Q: The target is a thioredoxin-dependent peroxiredoxin from Gammaproteobacteria, with this sequence: MGRQSPIRIGKRVPSLAGITDSGDVLKSDTLLNQWVVIYFYPRDSTPGCTSEAVDFGKLAPRFRKLGCTIVGVSRDSVASHARFREKHALPFTLVADTDETWCTAFDVIHEKVLYGKRHLGVVRSTFLIDPQGVLRAEWRGVKVTGHAQAVLDALQDARKNAG

The starting design is a 68-residue minibinder: GLSVEEIKKIIKDEYEDAMEFFEDILDVLEEKEKEENDEEIEEAEKEVNEIMQIIKKIFDRIMALLDQ

Modelled complex:
Amino acid sequence: MGRQSPIRIGKRVPSLAGITDSGDVLKSDTLLNQWVVIYFYPRDSTPGCTSEAVDFGKLAPRFRKLGCTIVGVSRDSVASHARFREKHALPFTLVADTDETWCTAFDVIHEKVLYGKRHLGVVRSTFLIDPQGVLRAEWRGVKVTGHAQAVLDALQDARKNAG
Amino acid sequence: GLSVEEIKKIIKDEYEDAMEFFEDILDVLEEKEKEENDEEIEEAEKEVNEIMQIIKKIFDRIMALLDQ
């Protein structure tokens, strides 16, 4: 329990495999040779998680122009993701992390406090990964407003530095 | 006096805090559901999500009024 995943800025992220909203397997190695945004959210269909997904969706053409794909991750089922993606016309893949493999690798499940009572939950987090699979930026415990734009701005800056 | 933009920021922050509170309630209910596999817990989860949608609707309406 105490040893954390090897996720660290400047290091390669672990190779992972997950089942997507379409029922297909996504292997993270297929995301190499492009920029990748992986964002983790608590669950499908709540207003905050919907707003975040829609915000990324609105900016997806700009991410695509910069050579970046977006992947959303929550612990919801394939069926839930399929409905969520269809309902909101999300133009990116959702990974059904029901066994928490992706969440554990990115260390996004943490103790949260509700009126002094502690519980475990997915902390809204986002990771920017370069074409070599190296983590270049991370956001943990984010508020939804303005977040997708902040990630796009960071991608633009990271691309300039990568030359 | 606060400016309209300052008021909007305060309301956005409080709204996001309220949504996080409800997300935390859902976390607790989901943990309870795993323990008991109870139809009433599933219904409570649906009701919490419905409340969150109502609050979002009110928030959107307030923000639209402040943008006038």

How does it sit?

A: Its first helix lays a largely acidic face across the target's Arg43, Lys112, His119 and Lys143, with Phe21 against the target's Leu114 and Tyr115. Its second helix meets the target at Ser45, Thr46 and Pro47. Every structure and outcome here is computed, not measured.

Q: The first step puts glutamine in place of Lys12, asparagine in place of Phe21 and tyrosine in place of Leu26. On the target, Lys12 grazes Thr145, Phe21 covers Leu114 and Tyr115, and Leu26 rests on Arg43. What happens?

A: Computed binding goes down sharply. Gln12 hydrogen-bonds to the target's Thr145 and Tyr26 stays on its Arg43, but Asn21 loses its Tyr115, and the binder's Glu16 and Glu23 lose hydrogen bonds. Giving up the aromatic ring may be costly, though no replacement is isolated.

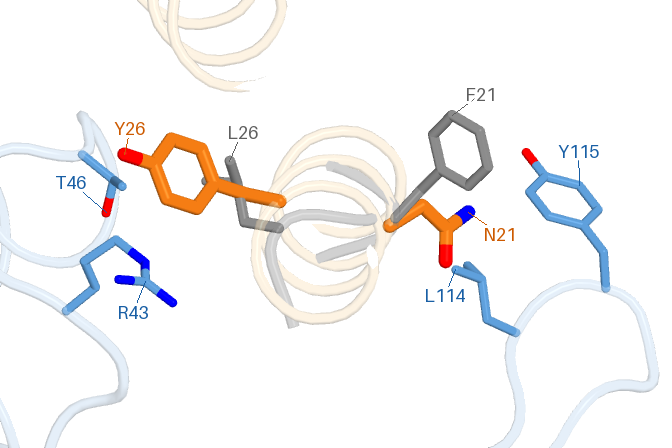
Asparagine in place of Phe21 and tyrosine in place of Leu26, with target Arg43, Thr46, Leu114 and Tyr115; old side chains are gray, new ones orange and target residues blue. Each close-up shows one of several predicted models, with close polar atoms joined by dashes; some don't hold up in repeat predictions, and the text doesn't count them.

Q: What about glutamate in place of Asp17, which forms a salt bridge with the target's Lys143?

A: Predicted affinity decreases. Glu17 only brushes that lysine, so the extra carbon probably carries the charge out of position.

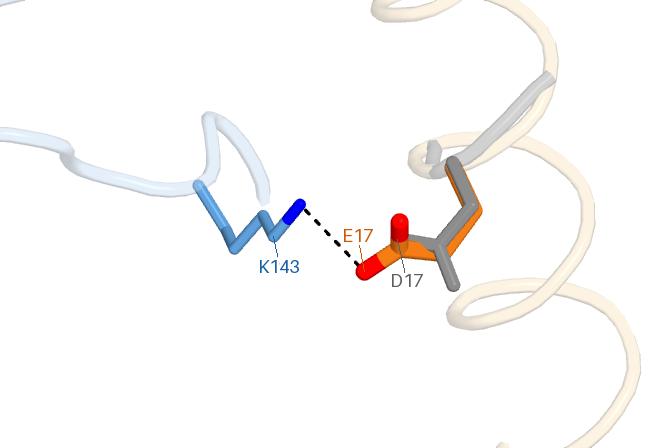
Glutamate in place of Asp17, with target Lys143.

Q: And tryptophan in place of Leu26, against the target's Arg43?

A: The modelled interaction gets weaker. Trp26 reaches the target's Arg43 and Thr46, but the binder's Glu23 loses contact with target Pro42 and its backbone hydrogen bond to Arg43. The large ring seems to crowd its neighbour.

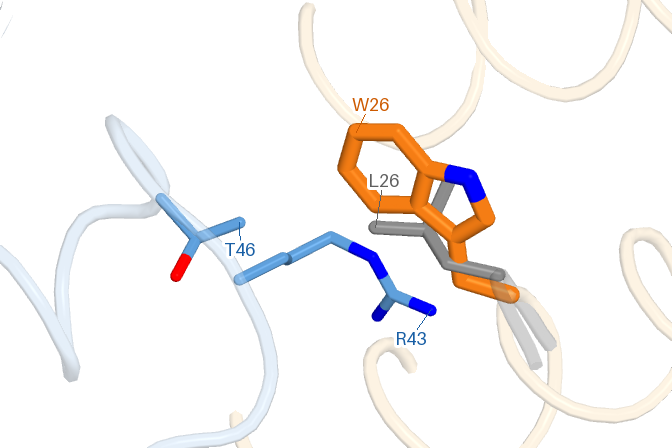
Tryptophan in place of Leu26, with target Arg43 and Thr46.

Q: Glu16 lies along the target's Lys143 and hydrogen-bonds to its Thr145 side chain and the backbone of Val144 and Thr145. What does lysine in place of Glu16 do?

A: The design is much less likely to bind, by the model. Lys16 finds no lasting partner, and Asp17 loses its salt bridge. Lysine cannot accept hydrogen bonds from backbone amides, and the target's Lys143 probably repels it.

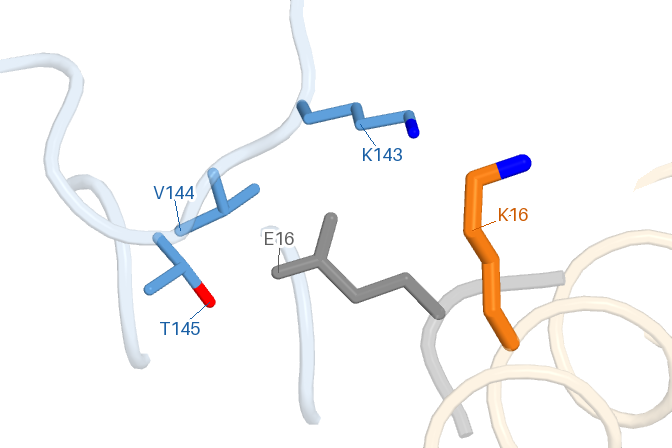
Lysine in place of Glu16, with target Lys143, Val144 and Thr145.

Q: How about asparagine in place of Lys12, which skims the target's Thr145?

A: It comes out ahead in the prediction, and Asn12 joins the parent sequence. It nestles against that threonine and hydrogen-bonds to it, while Glu16 gains contact with the target's Val144. A neutral amide appears to suit this spot. Gln12 made similar contacts, so its companions may explain that earlier loss.

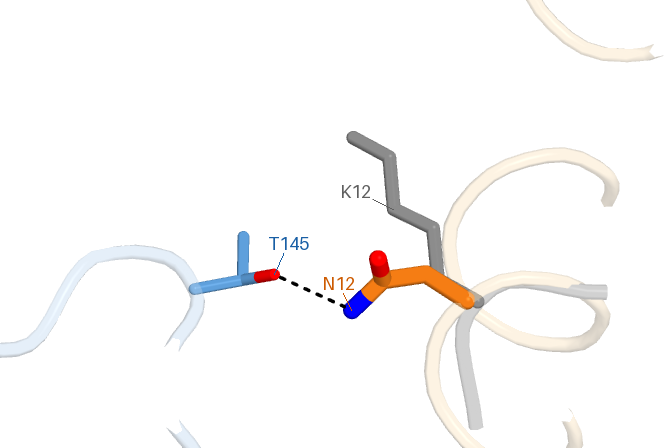
Asparagine in place of Lys12, with target Thr145.

Q: Glu30 forms a salt bridge with the target's Arg43. What follows from proline in place of Glu30?

A: Predicted affinity decreases steeply. Pro30 makes no sustained contact, and the binder's Glu23 also loses its bonds to that arginine. Proline removes the charge and probably distorts the helix.

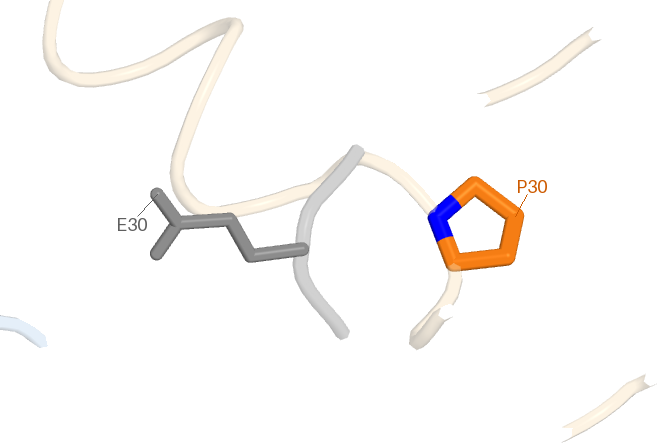
Proline in place of Glu30, with the old binder overlaid on the new pose and no target residue near enough to draw.

Q: Glu23 touches the target's Pro42, hydrogen-bonds to its Thr46, and holds its Arg43 by a salt bridge and a backbone hydrogen bond. What about leucine in place of Glu23?

A: Computed binding goes down. Leu23 touches the same residues without the polar bonds, and the binder's Asp27 loses a salt bridge to target Lys112. The binder's Glu20 gains one to target Arg124, apparently too little to compensate.

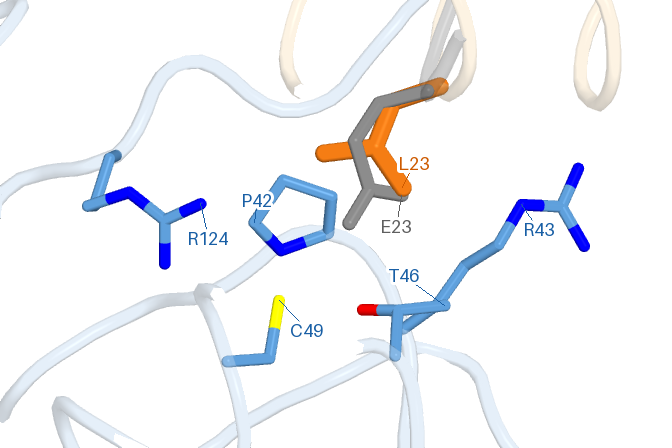
Leucine in place of Glu23, with target Pro42, Arg43, Thr46, Cys49 and Arg124.

Q: On the second helix, Asn49 lightly touches the target's Thr46. How does arginine in place of Asn49 fare?

A: The modelled interaction gets stronger, so the parent sequence takes Arg49. It hydrogen-bonds to the backbone of the target's Asp44, which may outweigh sitting near the like-charged target Arg43.

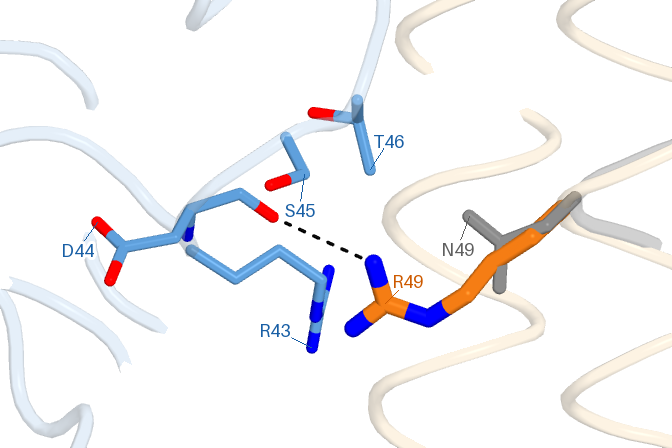
Arginine in place of Asn49, with target Arg43, Asp44, Ser45 and Thr46.

Q: With Arg49 present, Glu23 still bonds to the target's Arg43 and Thr46. What does leucine in place of Glu23 do now?

A: The design falls far behind in the prediction, and no reliable binding arrangement emerges. Perhaps the glutamate matters more with another positive charge near the target's Arg43, but there are no contacts to confirm it.

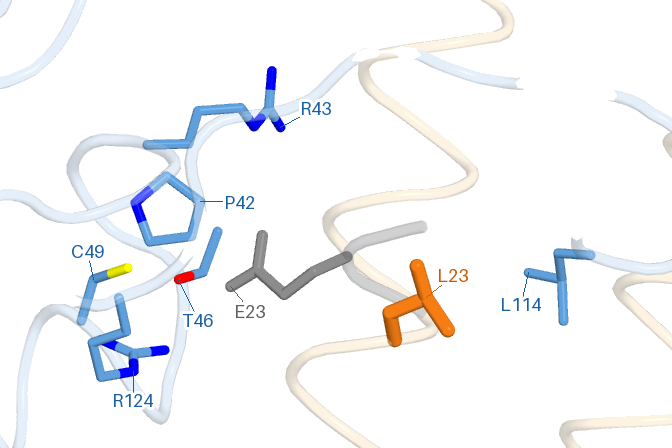
Leucine in place of Glu23, with target Pro42, Arg43, Thr46 and Arg124 among the residues drawn.

Q: This step has aspartate in place of Glu16, valine in place of Ile25 and serine in place of Asp67. Glu16 bonds to the target's Val144 and Thr145, Ile25 grazes its Leu114, and Asp67 is off the interface. The result?

A: Computed binding goes down a long way. Asp16 still touches the target's Lys143 but loses the hydrogen bonds, while Val25 and Ser67 change little in their contacts. Aspartate's shorter reach is the likeliest cause, though it is not isolated.

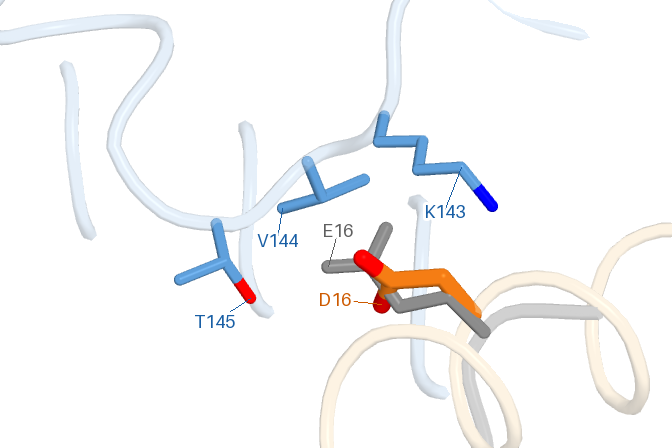
Aspartate in place of Glu16, with target Lys143, Val144 and Thr145.

Q: What about asparagine in place of Asp17, the salt-bridge partner of the target's Lys143?

A: Predicted affinity holds about level, and Asp17 stays. Asn17 hydrogen-bonds to the same lysine. Taken with the glutamate result, this suggests that length matters more than charge here.

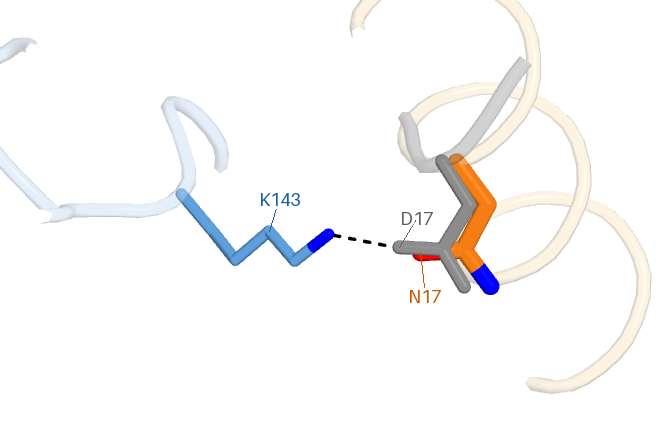
Asparagine in place of Asp17, with target Lys143.

Q: Now take leucine in place of Glu23, valine in place of Lys56 and arginine in place of Lys57. Glu23 bonds to the target's Arg43 and Thr46, Lys56 leans on its Pro47, and Lys57 has no regular partner. What then?

A: Binding becomes far less likely, by the model, which cannot place the binder with confidence. Leu23 alone did the same to this parent sequence, so little can be inferred about the other replacements.

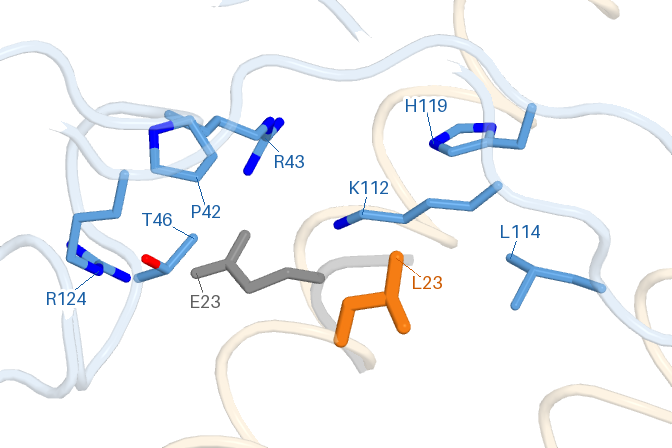
Leucine in place of Glu23, with target Pro42, Arg43, Thr46 and Arg124 among the residues drawn.

Q: Val28 sits against the target's Lys117 and His119. How does aspartate in place of Val28 do?

A: The modelled interaction gets much weaker. Asp28 keeps only slight contact with the histidine, and the binder shifts, with Glu23 losing its bonds to target Arg43. Despite the nearby lysine, this spot seems to prefer a nonpolar side chain.

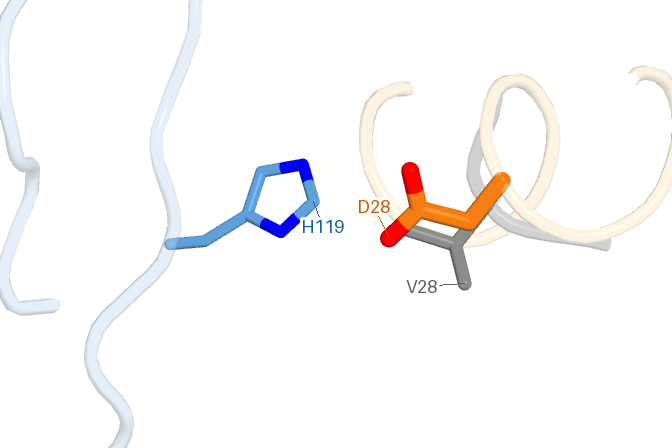
Aspartate in place of Val28, with target His119 and the old binder overlaid on the new pose.

Q: Consider aspartate in place of Glu16 and valine in place of Ile25, plus leucine in place of Glu31. On the target, Glu16 bonds to Val144 and Thr145, Ile25 skims Leu114, and Glu31 touches His119 and hydrogen-bonds to the Leu120 backbone. What changes?

A: Predicted affinity decreases. Asp16 again loses its hydrogen bonds, Val25 keeps a faint contact, and Leu31 only brushes the target's His119 and Leu120. Either lost glutamate could contribute. The binder's Asp27 gains a hydrogen bond to that histidine, possibly softening the drop.

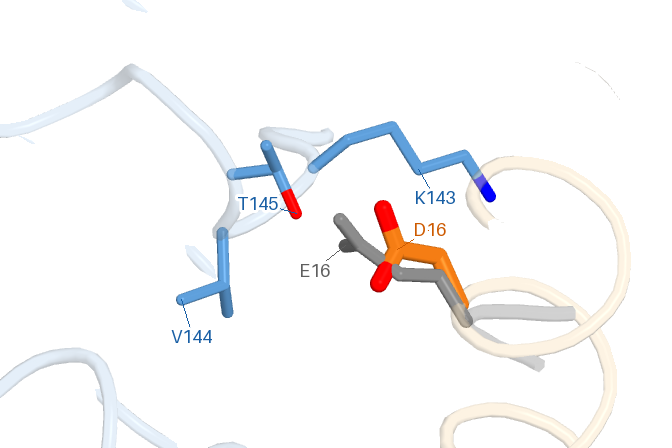
Aspartate in place of Glu16, with target Lys143, Val144 and Thr145.

Q: What about arginine in place of Glu14, glutamine in place of Met19 and valine in place of Ile25? Glu14 is off the interface, Met19 rests on the target's Pro47, and Ile25 grazes its Leu114.

A: Computed binding goes up, and all three enter the parent sequence. Each new residue makes much the same contacts as the old, so contacts do not explain the gain, and none can take the credit. Val25 appears tolerable, which strengthens the suspicion against Asp16.

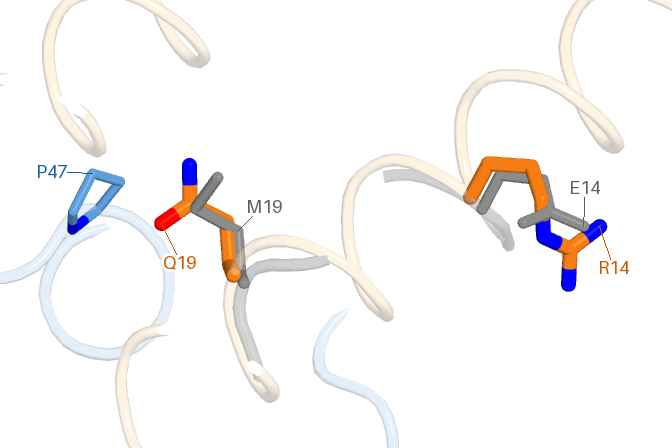
Glutamine in place of Met19 and arginine in place of Glu14, with target Pro47.

Q: Glu20 forms a salt bridge with the target's Arg124. And with aspartate in place of Glu20?

A: The modelled interaction is about as strong, and Glu20 remains. Asp20 pairs with the target's Lys143 instead, apparently an even trade.

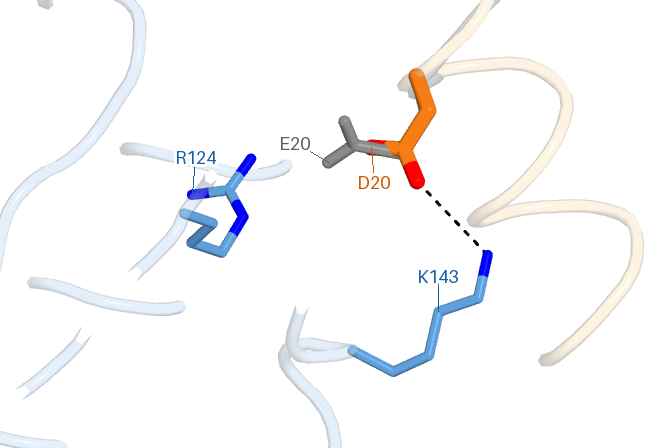
Aspartate in place of Glu20, with target Arg124 and Lys143.

Q: What of glutamine in place of Glu33, which has no lasting target contact?

A: Computed binding is essentially unchanged, and Glu33 is kept. Gln33 also stays clear of the target, which is probably why the charge matters little.

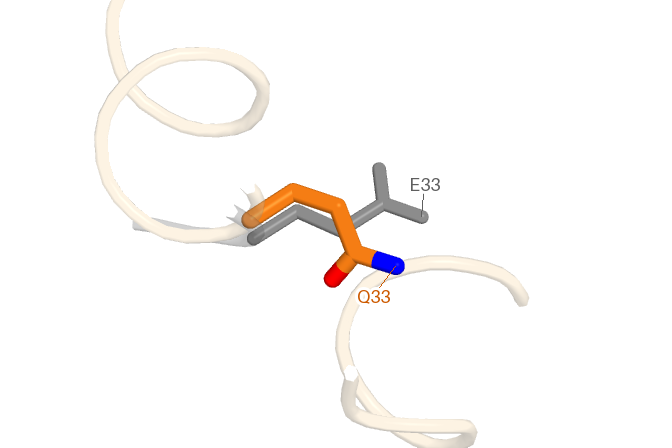
Glutamine in place of Glu33, with no target residue near enough to draw.

Q: This step brings leucine in place of Val25, tyrosine in place of Leu26 and tyrosine in place of Glu31. On the target, Val25 skims Leu114, Leu26 rests on Arg43, and Glu31 holds His119 and Leu120. How does it fare?

A: It comes out far behind in the prediction. Leu25 meets the target's Leu114 more fully and Tyr26 stays on its Arg43, but Tyr31 loses contact, and the binder's Glu23 trades target Arg43 for Arg124. Every aromatic tried at position 26 accompanies a disturbed Glu23, suggesting crowding, though the blame may be shared.

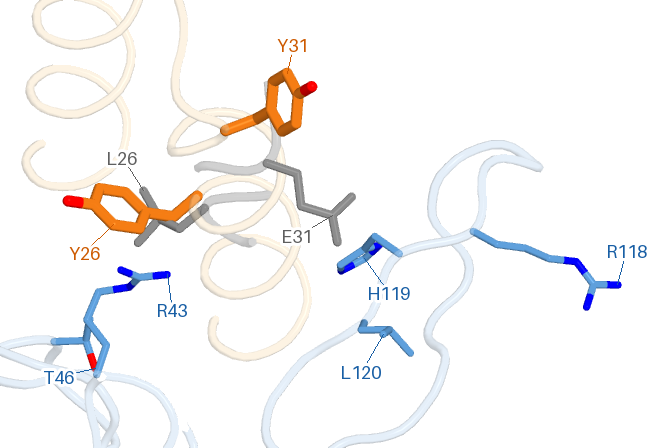
Tyrosine in place of Leu26 and of Glu31, with target Arg43, Thr46, Arg118, His119 and Leu120.

Q: Which design is best overall?

A: The one carrying Asn12, Arg14, Gln19, Val25 and Arg49. It is far ahead of the start in predicted affinity, with a confidently modelled interface, although Arg49's hydrogen bond no longer appears. Its sequence is: GLSVEEIKKIINDRYEDAQEFFEDVLDVLEEKEKEENDEEIEEAEKEVREIMQIIKKIFDRIMALLDQ

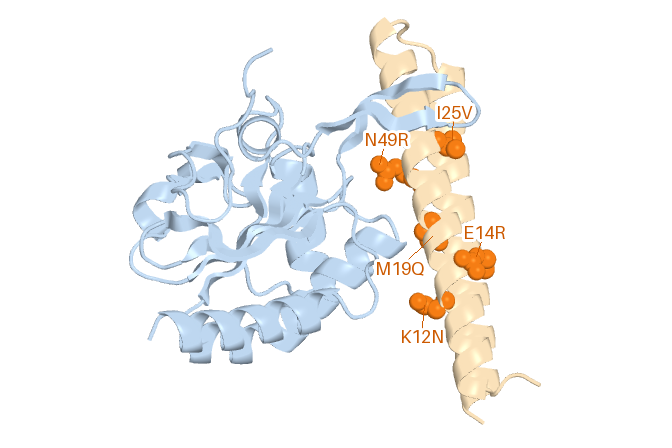
The whole final complex, with the target pale blue, the binder pale orange and side chains that differ from the start as orange spheres.

Q: What does this target want from a binder?

A: The predictions favor an acidic helix face with side chains of the right reach. Glu16 bonds to the target's Val144 and Thr145, helped by a neutral amide at position 12, and a short aspartate or asparagine at 17 meets target Lys143. Glu23, Asp27 and Glu30 surround the target's Arg43, Asp24 pairs with its Lys112, and Glu31 reaches its Leu120 backbone. Phe21, Leu26 and Val28 supply nonpolar contact, while the second helix covers the target's Thr46 and Pro47 and does better with arginine at 49.

On the binder, the predictions argue against lysine and probably aspartate at 16, glutamate at 17, leucine at 23, bulky aromatics at 26, aspartate at 28 and proline at 30. Positions 20 and 33 tolerate conservative replacements.